DUF1902 domain-containing protein, from Acetobacteraceae

Target sequence: MTKFTIRAHWDTDARVWWAESEDVPGLVAEAETHEALIADLRMIVPELLMLNTPEVHHDRMIMSIISDQAEEVSYA

Starting nanobody, numbered sequentially like the target: QVQLQESGGGSVQPGGSLTLSCAASGYTYSILLMGWFRQAPGKENEGVAAIDLRDGETTYADSVKGRFTISRDNAKDTVYLRMNSLKPEDTAIYYCASGFGTRFSERTMNYWGQGTQVTVSS

Modelled complex:
Amino acid sequence: MTKFTIRAHWDTDARVWWAESEDVPGLVAEAETHEALIADLRMIVPELLMLNTPEVHHDRMIMSIISDQAEEVSYA
Amino acid sequence: QVQLQESGGGSVQPGGSLTLSCAASGYTYSILLMGWFRQAPGKENEGVAAIDLRDGETTYADSVKGRFTISRDNAKDTVYLRMNSLKPEDTAIYYCASGFGTRFSERTMNYWGQGTQVTVSS
């Protein structure tokens, strides 16, 4: 089993979630929603690992998603 | 390993034309988007044109609409950027890029070429 930590960030100006990871070489991804980002990552991460680290075989792979979003709030 | 090789850059006079090509190798059927970015000296990287490799849908920056055409070779994973009516402001290093997502953004391009210079001057 191999765990890949992926950090997702909300970009307030661009209004997108974007992802990075020290564990997945070459990972760049962004999407307008968190759900869409996760869906993209399910496809992108295995492809990048296969293409960029073909000498390494992972029997079971787990994505660990850590998400960071700051929201302003106020009293009703 | 995925590699992108640009060609076709050069110098032309204003109003001239150039065609850039980008050949992709070392990848499987999973790449969904290929396109072109450019960077002029002292400026931010700008998306120029992209094509969805699954359905052929194209996207263009407003600054190049009507002058630039992106296309692909149906038999190979090669994309072309035909640039007509070139202007001095089109001077830049042009980079081919590819990615697995469908959104055209610098943050969705997983692989990048080395760049090819396009210079438009008298």

Every structure and every binding outcome described here was computed; none was measured in a laboratory.

## Round 1: glycine 99 to serine

In the event of a glycine 99 to serine swap in the starting nanobody, the first template, affinity for the target was predicted to decrease. Residue 99 lies in CDR3, the third binding loop. Neither version could be placed reliably against the target, so no contacts could be compared and the result stayed unexplained. The template kept Gly99.

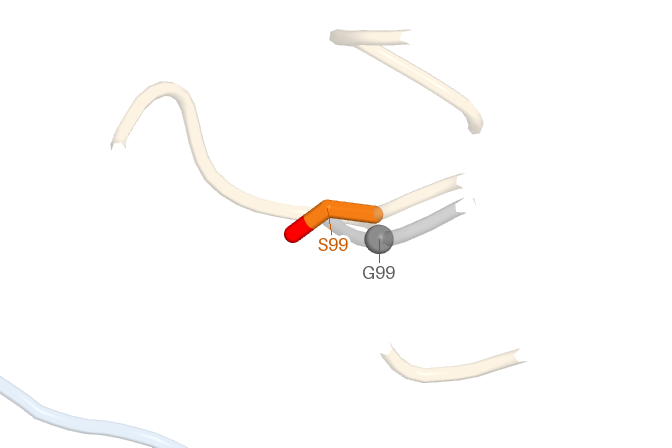
Glycine 99 to serine, with the old side chain in gray and the new one in orange; target residues would be blue, but none lies close enough to be drawn. These views use one predicted model apiece and draw its polar contacts as dashes; the text goes by what most predictions agree on, which may be fewer bonds.

## Round 2: asparagine 110 to histidine

The predicted consequence of asparagine 110 to histidine, late in CDR3, was strengthened binding. Asn110 had no dependable modelled position. In the new model, the His110 side chain hydrogen-bonded to the backbone of target Val28 and lay against Val28, Ile44 and Leu48. Histidine probably suited this spot because its ring can offer both a polar contact and a flat surface to nonpolar neighbors. His110 entered the template.

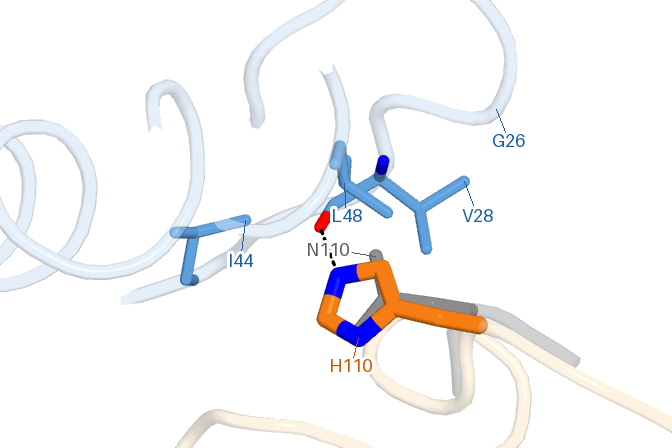
Asparagine 110 to histidine, shown with target residues Gly26, Val28, Ile44 and Leu48.

## Round 3: serine 30 to tyrosine

Introduced into the template, serine 30 to tyrosine was predicted to produce a loss in binding to the target. In CDR1, Ser30 had hydrogen-bonded to target Glu47 and rested against it. With Tyr30, the model no longer gave a trustworthy placement. The much larger side chain may have been hard to fit in this version of the binder. Ser30 stayed.

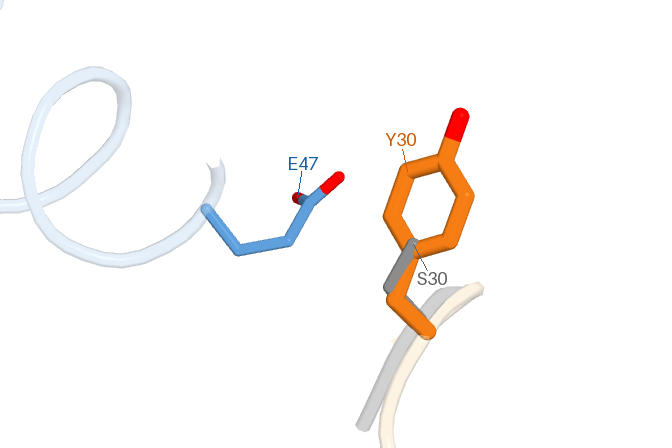
Serine 30 to tyrosine, shown with target residue Glu47.

## Round 4: threonine 108 to alanine

Binding after threonine 108 to alanine, in CDR3, was predicted to be stronger. Thr108 had sat against target Glu30, whereas the smaller Ala108 made only marginal contact with Val28 and Glu30. The swap therefore gave up contact and still came out ahead, which the modelled interface does not explain. Ala108 joined His110 in the template.

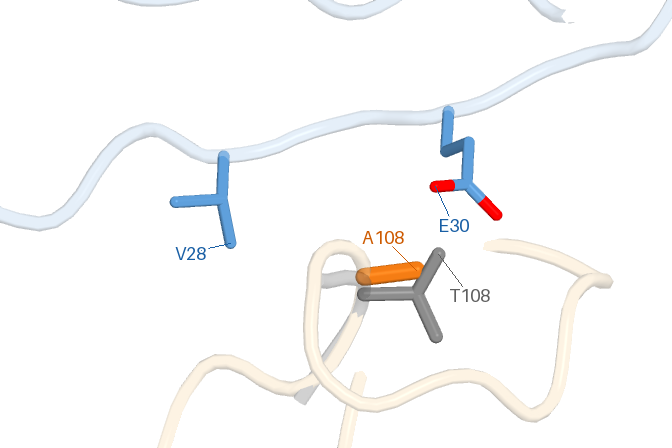
Threonine 108 to alanine, shown with target residues Val28 and Glu30.

## Round 5: tyrosine 27 to arginine

The model treated tyrosine 27 to arginine, in CDR1, as a downgrade to binding. Tyr27 had grazed target Leu51; Arg27 leaned on it more fully, but the binder's Val2 lost its own contact with the same leucine. A likely reason is that a charged side chain is a poor partner for a nonpolar one, even when the two touch. Tyr27 was retained.

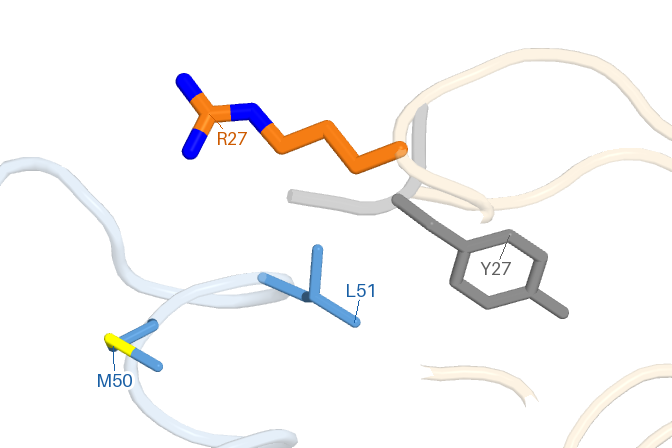
Tyrosine 27 to arginine, shown with target residues Met50 and Leu51.

## Round 6: histidine 110 to isoleucine

In the event of a histidine 110 to isoleucine swap, affinity for the target was predicted to decrease sharply. His110 had hydrogen-bonded to the backbone of target Val28 while resting against Ile44 and Leu48. The isoleucine version had no reliable placement. Isoleucine is nonpolar, so its side chain could not have replaced that hydrogen bond, which probably mattered. His110 stayed.

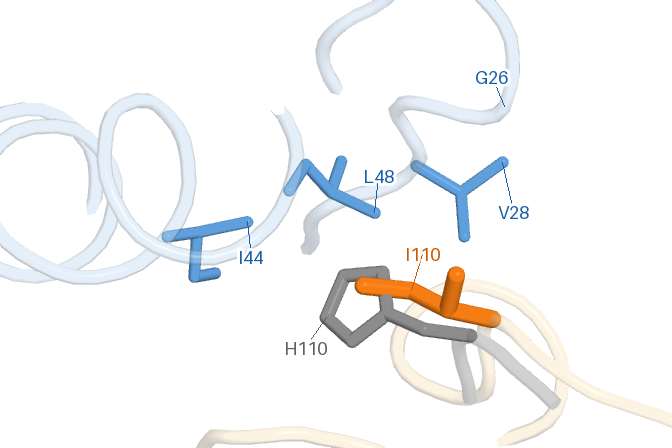
Histidine 110 to isoleucine, shown with target residues Gly26, Val28, Ile44 and Leu48.

## Round 7: histidine 110 to glutamine

The predicted consequence of histidine 110 to glutamine was weakened binding, though by less than with isoleucine. The Gln110 side chain kept the hydrogen bond to the backbone of target Val28 and touched Val28 and Leu48, but contact with Ile44 disappeared. Elsewhere, the binder's Tyr111 lost its hydrogen bond to target Asn52. Polarity alone was apparently not enough; the histidine ring probably served the nonpolar neighbors better. His110 stayed again.

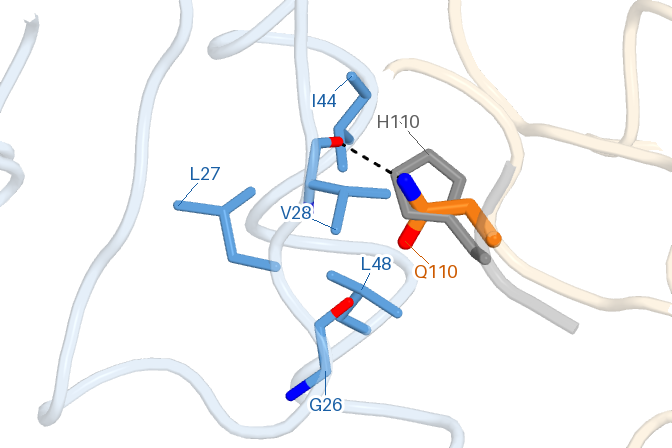
Histidine 110 to glutamine, shown with target residues Gly26, Leu27, Val28, Ile44 and Leu48.

## Round 8: arginine 103 to asparagine

Introduced into the template, arginine 103 to asparagine was predicted to produce a large loss in binding to the target. Arg103, in CDR3, had formed salt bridges with target Glu30 and Glu32 and lain along Glu30. No dependable placement remained with Asn103. Asparagine carries no charge, so it could not have paired with the two acidic residues in the same way. The template kept Arg103.

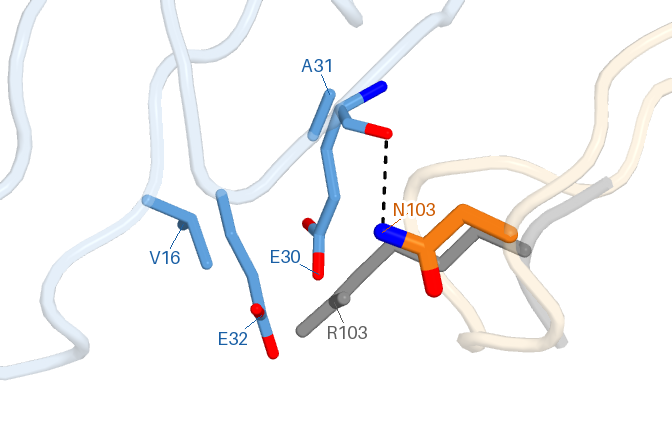
Arginine 103 to asparagine, shown with target residues Val16, Glu30, Ala31 and Glu32.

## Round 9: serine 105 to glutamine

Binding after serine 105 to glutamine was predicted to be much weaker. Ser105, also in CDR3, had hydrogen-bonded to target Glu30. The model could not settle Gln105 against the target. Since glutamine can also form hydrogen bonds, its greater size is the likelier problem. Ser105 remained.

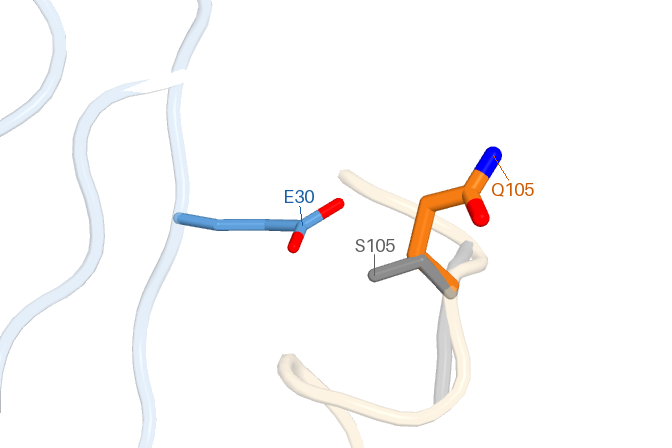
Serine 105 to glutamine, shown with target residue Glu30.

## Round 10: arginine 107 to serine

The model treated arginine 107 to serine as a severe downgrade to binding. This CDR3 arginine had made salt bridges with target Asp11 and Glu30 and rested against Trp18 and Glu30. The Ser107 version gave no pose to rely on. Serine is short and uncharged, so it probably could not stand in for arginine beside two acids and a large aromatic ring. Arg107 was kept.

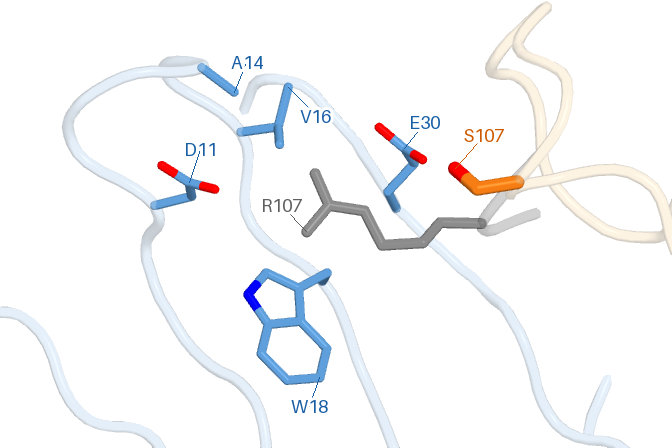
Arginine 107 to serine, shown with target residues Asp11, Ala14, Val16, Trp18 and Glu30.

## Round 11: threonine 28 to asparagine

In the event of a threonine 28 to asparagine swap, affinity for the target was predicted to stay about the same. Thr28, in CDR1, had only brushed target Glu47 and Leu51, and Asn28 only brushed Met50 and Leu51. With so little contact in either case, one small polar residue probably served about as well as the other. The swap was not carried forward.

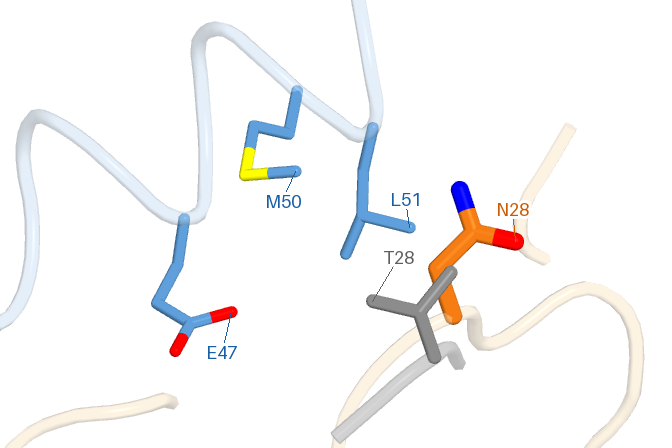
Threonine 28 to asparagine, shown with target residues Glu47, Met50 and Leu51.

## Round 12: phenylalanine 100 to tryptophan

The predicted consequence of phenylalanine 100 to tryptophan, in CDR3, was weakened binding. Phe100 had covered target Ile44, Glu47, Leu48 and Leu51; Trp100 kept all but Ile44. Around it, the binder's Thr102 gained a hydrogen bond to target Asp40, while Val2 lost contact with Leu51 and Tyr111 lost its hydrogen bond to Asn52. Tryptophan's bulk may have been too much for the space. Phe100 stayed.

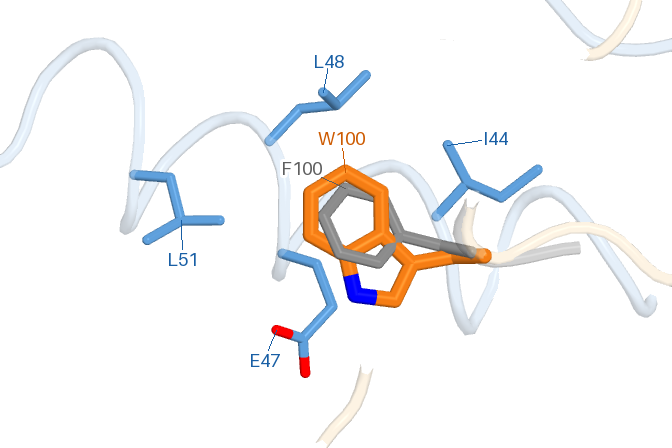
Phenylalanine 100 to tryptophan, shown with target residues Ile44, Glu47, Leu48 and Leu51.

## Round 13: threonine 102 to asparagine, arginine 107 to methionine, histidine 110 to tyrosine

Introduced into the template together, threonine 102 to asparagine, arginine 107 to methionine and histidine 110 to tyrosine were predicted to produce a large loss in binding to the target. Thr102 had barely reached target Asp40. Arg107 had held its salt bridges to Asp11 and Glu30, and His110 its hydrogen bond to the backbone of Val28. None of the replacements had a reliable placement. Methionine's lack of charge may have contributed, but the three effects cannot be separated. All three swaps were dropped.

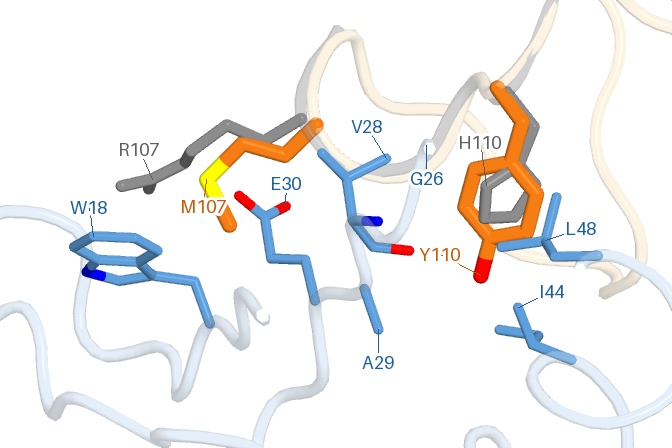
Arginine 107 to methionine and histidine 110 to tyrosine, laid onto the earlier design's pose, with target residues including Trp18, Val28, Glu30, Ile44 and Leu48.

## Round 14: phenylalanine 100 to leucine

Binding after phenylalanine 100 to leucine was predicted to be stronger. Leu100 covered the same target residues as Phe100 had: Ile44, Glu47, Leu48 and Leu51. The one recorded change was a loss, as the binder's Arg107 no longer lay against Glu30. Contacts alone do not account for the gain, though a smaller nonpolar side chain may simply have fitted more easily. Leu100 entered the template, alongside Ala108 and His110.

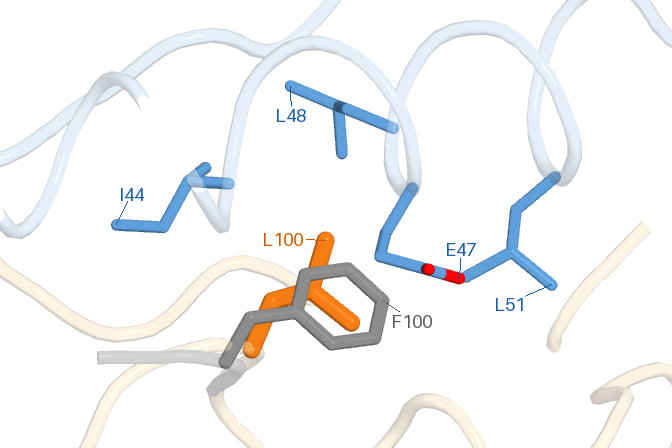
Phenylalanine 100 to leucine, shown with target residues Ile44, Glu47, Leu48 and Leu51.

## Round 15: serine 30 to tyrosine, again

The model treated serine 30 to tyrosine, retried in a template that now held Ala108 and Leu100, as an upgrade to binding. Ser30 had touched only target Glu47, while Tyr30 reached Glu47, Met50 and Leu51. Tyr27 now rested against Leu51, and two backbone hydrogen bonds appeared, from the binder's Gln1 to Leu51 and from Arg107 to Ala29. Tyrosine's broad ring probably helped by covering more nonpolar surface. Which earlier change made room for it is unknown. Tyr30 was carried forward.

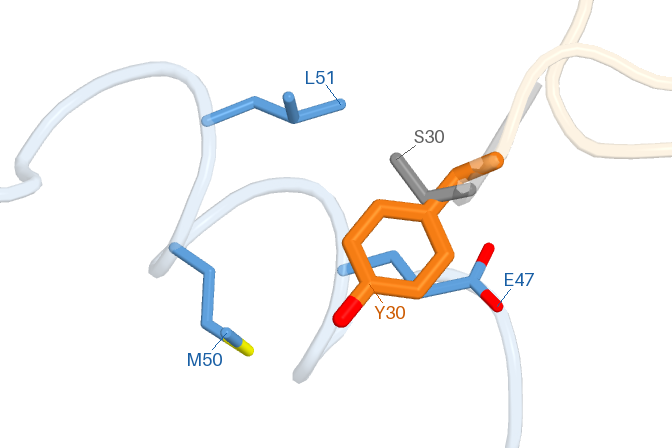
Serine 30 to tyrosine, shown with target residues Glu47, Met50 and Leu51.

## Round 16: glycine 101 to alanine

In the event of a glycine 101 to alanine swap, affinity for the target was predicted to decrease sharply. Gly101, in CDR3, had made only slight contact with target Ile44, and Ala101 made none that lasted. The larger losses were nearby: Gln1 lost its backbone hydrogen bond to Leu51, and Leu100 lost contact with that same residue. Even one added methyl group may have been too bulky here. Gly101 stayed.

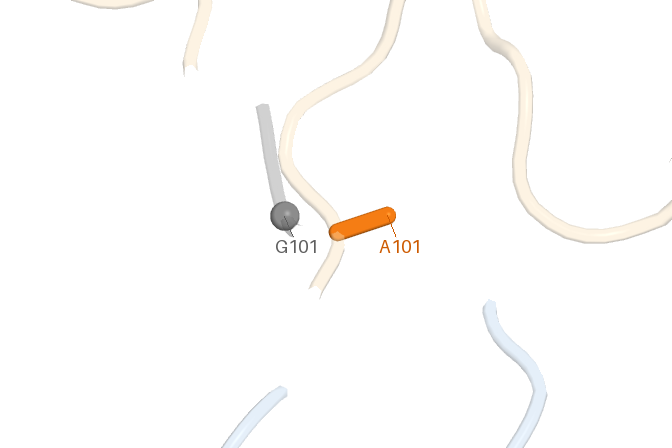
Glycine 101 to alanine; no target residue lies close enough to be drawn.

## Round 17: arginine 54 to aspartate, glycine 99 to serine, threonine 102 to arginine

The predicted consequence of arginine 54 to aspartate, in CDR2, combined with glycine 99 to serine and threonine 102 to arginine, both in CDR3, was strengthened binding. None of the three positions held a steady contact with the target before or after, so the interface offers no explanation. Glycine 99 to serine had been predicted to weaken binding when tried alone in the starting nanobody, and the credit here cannot be divided. All three swaps joined the template.

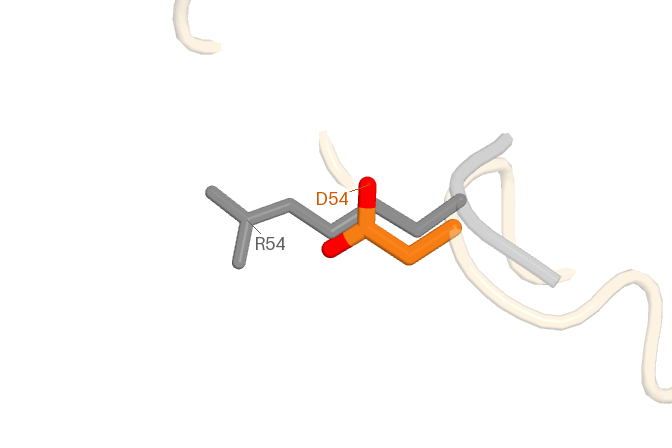
Arginine 54 to aspartate; no target residue lies close enough to be drawn.

## Round 18: leucine 100 to lysine

Introduced into the template, leucine 100 to lysine was predicted to produce a large loss in binding to the target. Leu100 had lain across target Ile44, Glu47, Leu48 and Leu51, and the lysine version had no dependable pose. Glu47 might seem to invite a positive charge, but the three nonpolar residues around it probably made lysine a poor match. Leu100 stayed.

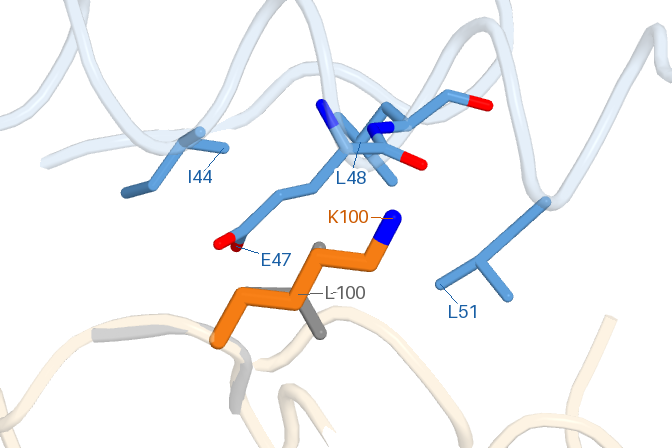
Leucine 100 to lysine, laid onto the earlier design's pose, with target residues Ile44, Glu47, Leu48 and Leu51.

## The final design

The best design overall was the template from round 17. It carried Tyr30, Asp54, Ser99, Leu100, Arg102, Ala108 and His110, was predicted to bind far better than the starting nanobody, and had a confidently modelled interface.

Final sequence: QVQLQESGGGSVQPGGSLTLSCAASGYTYYILLMGWFRQAPGKENEGVAAIDLDDGETTYADSVKGRFTISRDNAKDTVYLRMNSLKPEDTAIYYCASSLGRRFSERAMHYWGQGTQVTVSS

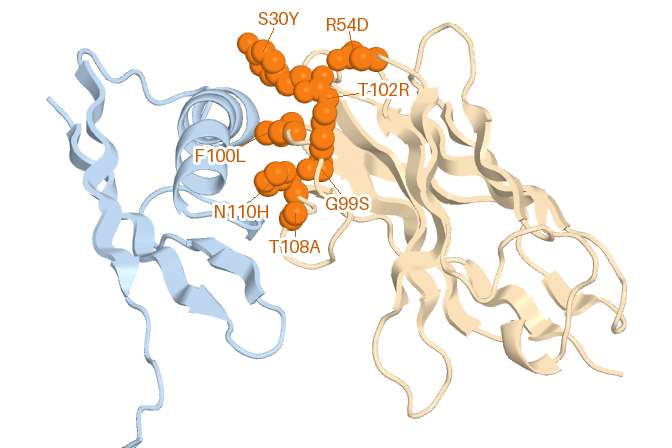
The whole final complex, with the target in pale blue, the binder in pale orange, and the side chains that differ from the start as orange spheres.

## What this target wants from a binder

The predictions favor a binder that matches two kinds of surface. The first is the nonpolar patch formed by target Ile44, Leu48 and Leu51. Position 100 faces it and favored a mid-sized nonpolar side chain: leucine came out ahead of phenylalanine, tryptophan fell behind phenylalanine, and lysine did far worse than leucine. Tyr30 and Tyr27 extend the cover over Leu51. Arginine at 27 was disfavored, and tyrosine at 30 helped only in the later template, so its value depends on the rest of the binder.

The second is the acidic stretch of Asp11, Glu30 and Glu32. It favored positive charge at Arg103 and Arg107, and losing either arginine alone was predicted to be very costly. Between them, Ser105 should stay small while keeping its hydrogen bond to Glu30.

Position 110 bridges the two surfaces. It favored histidine, which combines a hydrogen bond to the backbone of Val28 with contact to nonpolar neighbors; glutamine and especially isoleucine did worse, while tyrosine was tried only alongside other swaps. Gly101 is best left without a side chain, and alanine was preferred to threonine at 108 for reasons the contacts do not show. Position 28 tolerated a small polar exchange. The joint gain from the swaps at 54, 99 and 102 remains unassigned, so none of them should be taken as a rule on its own.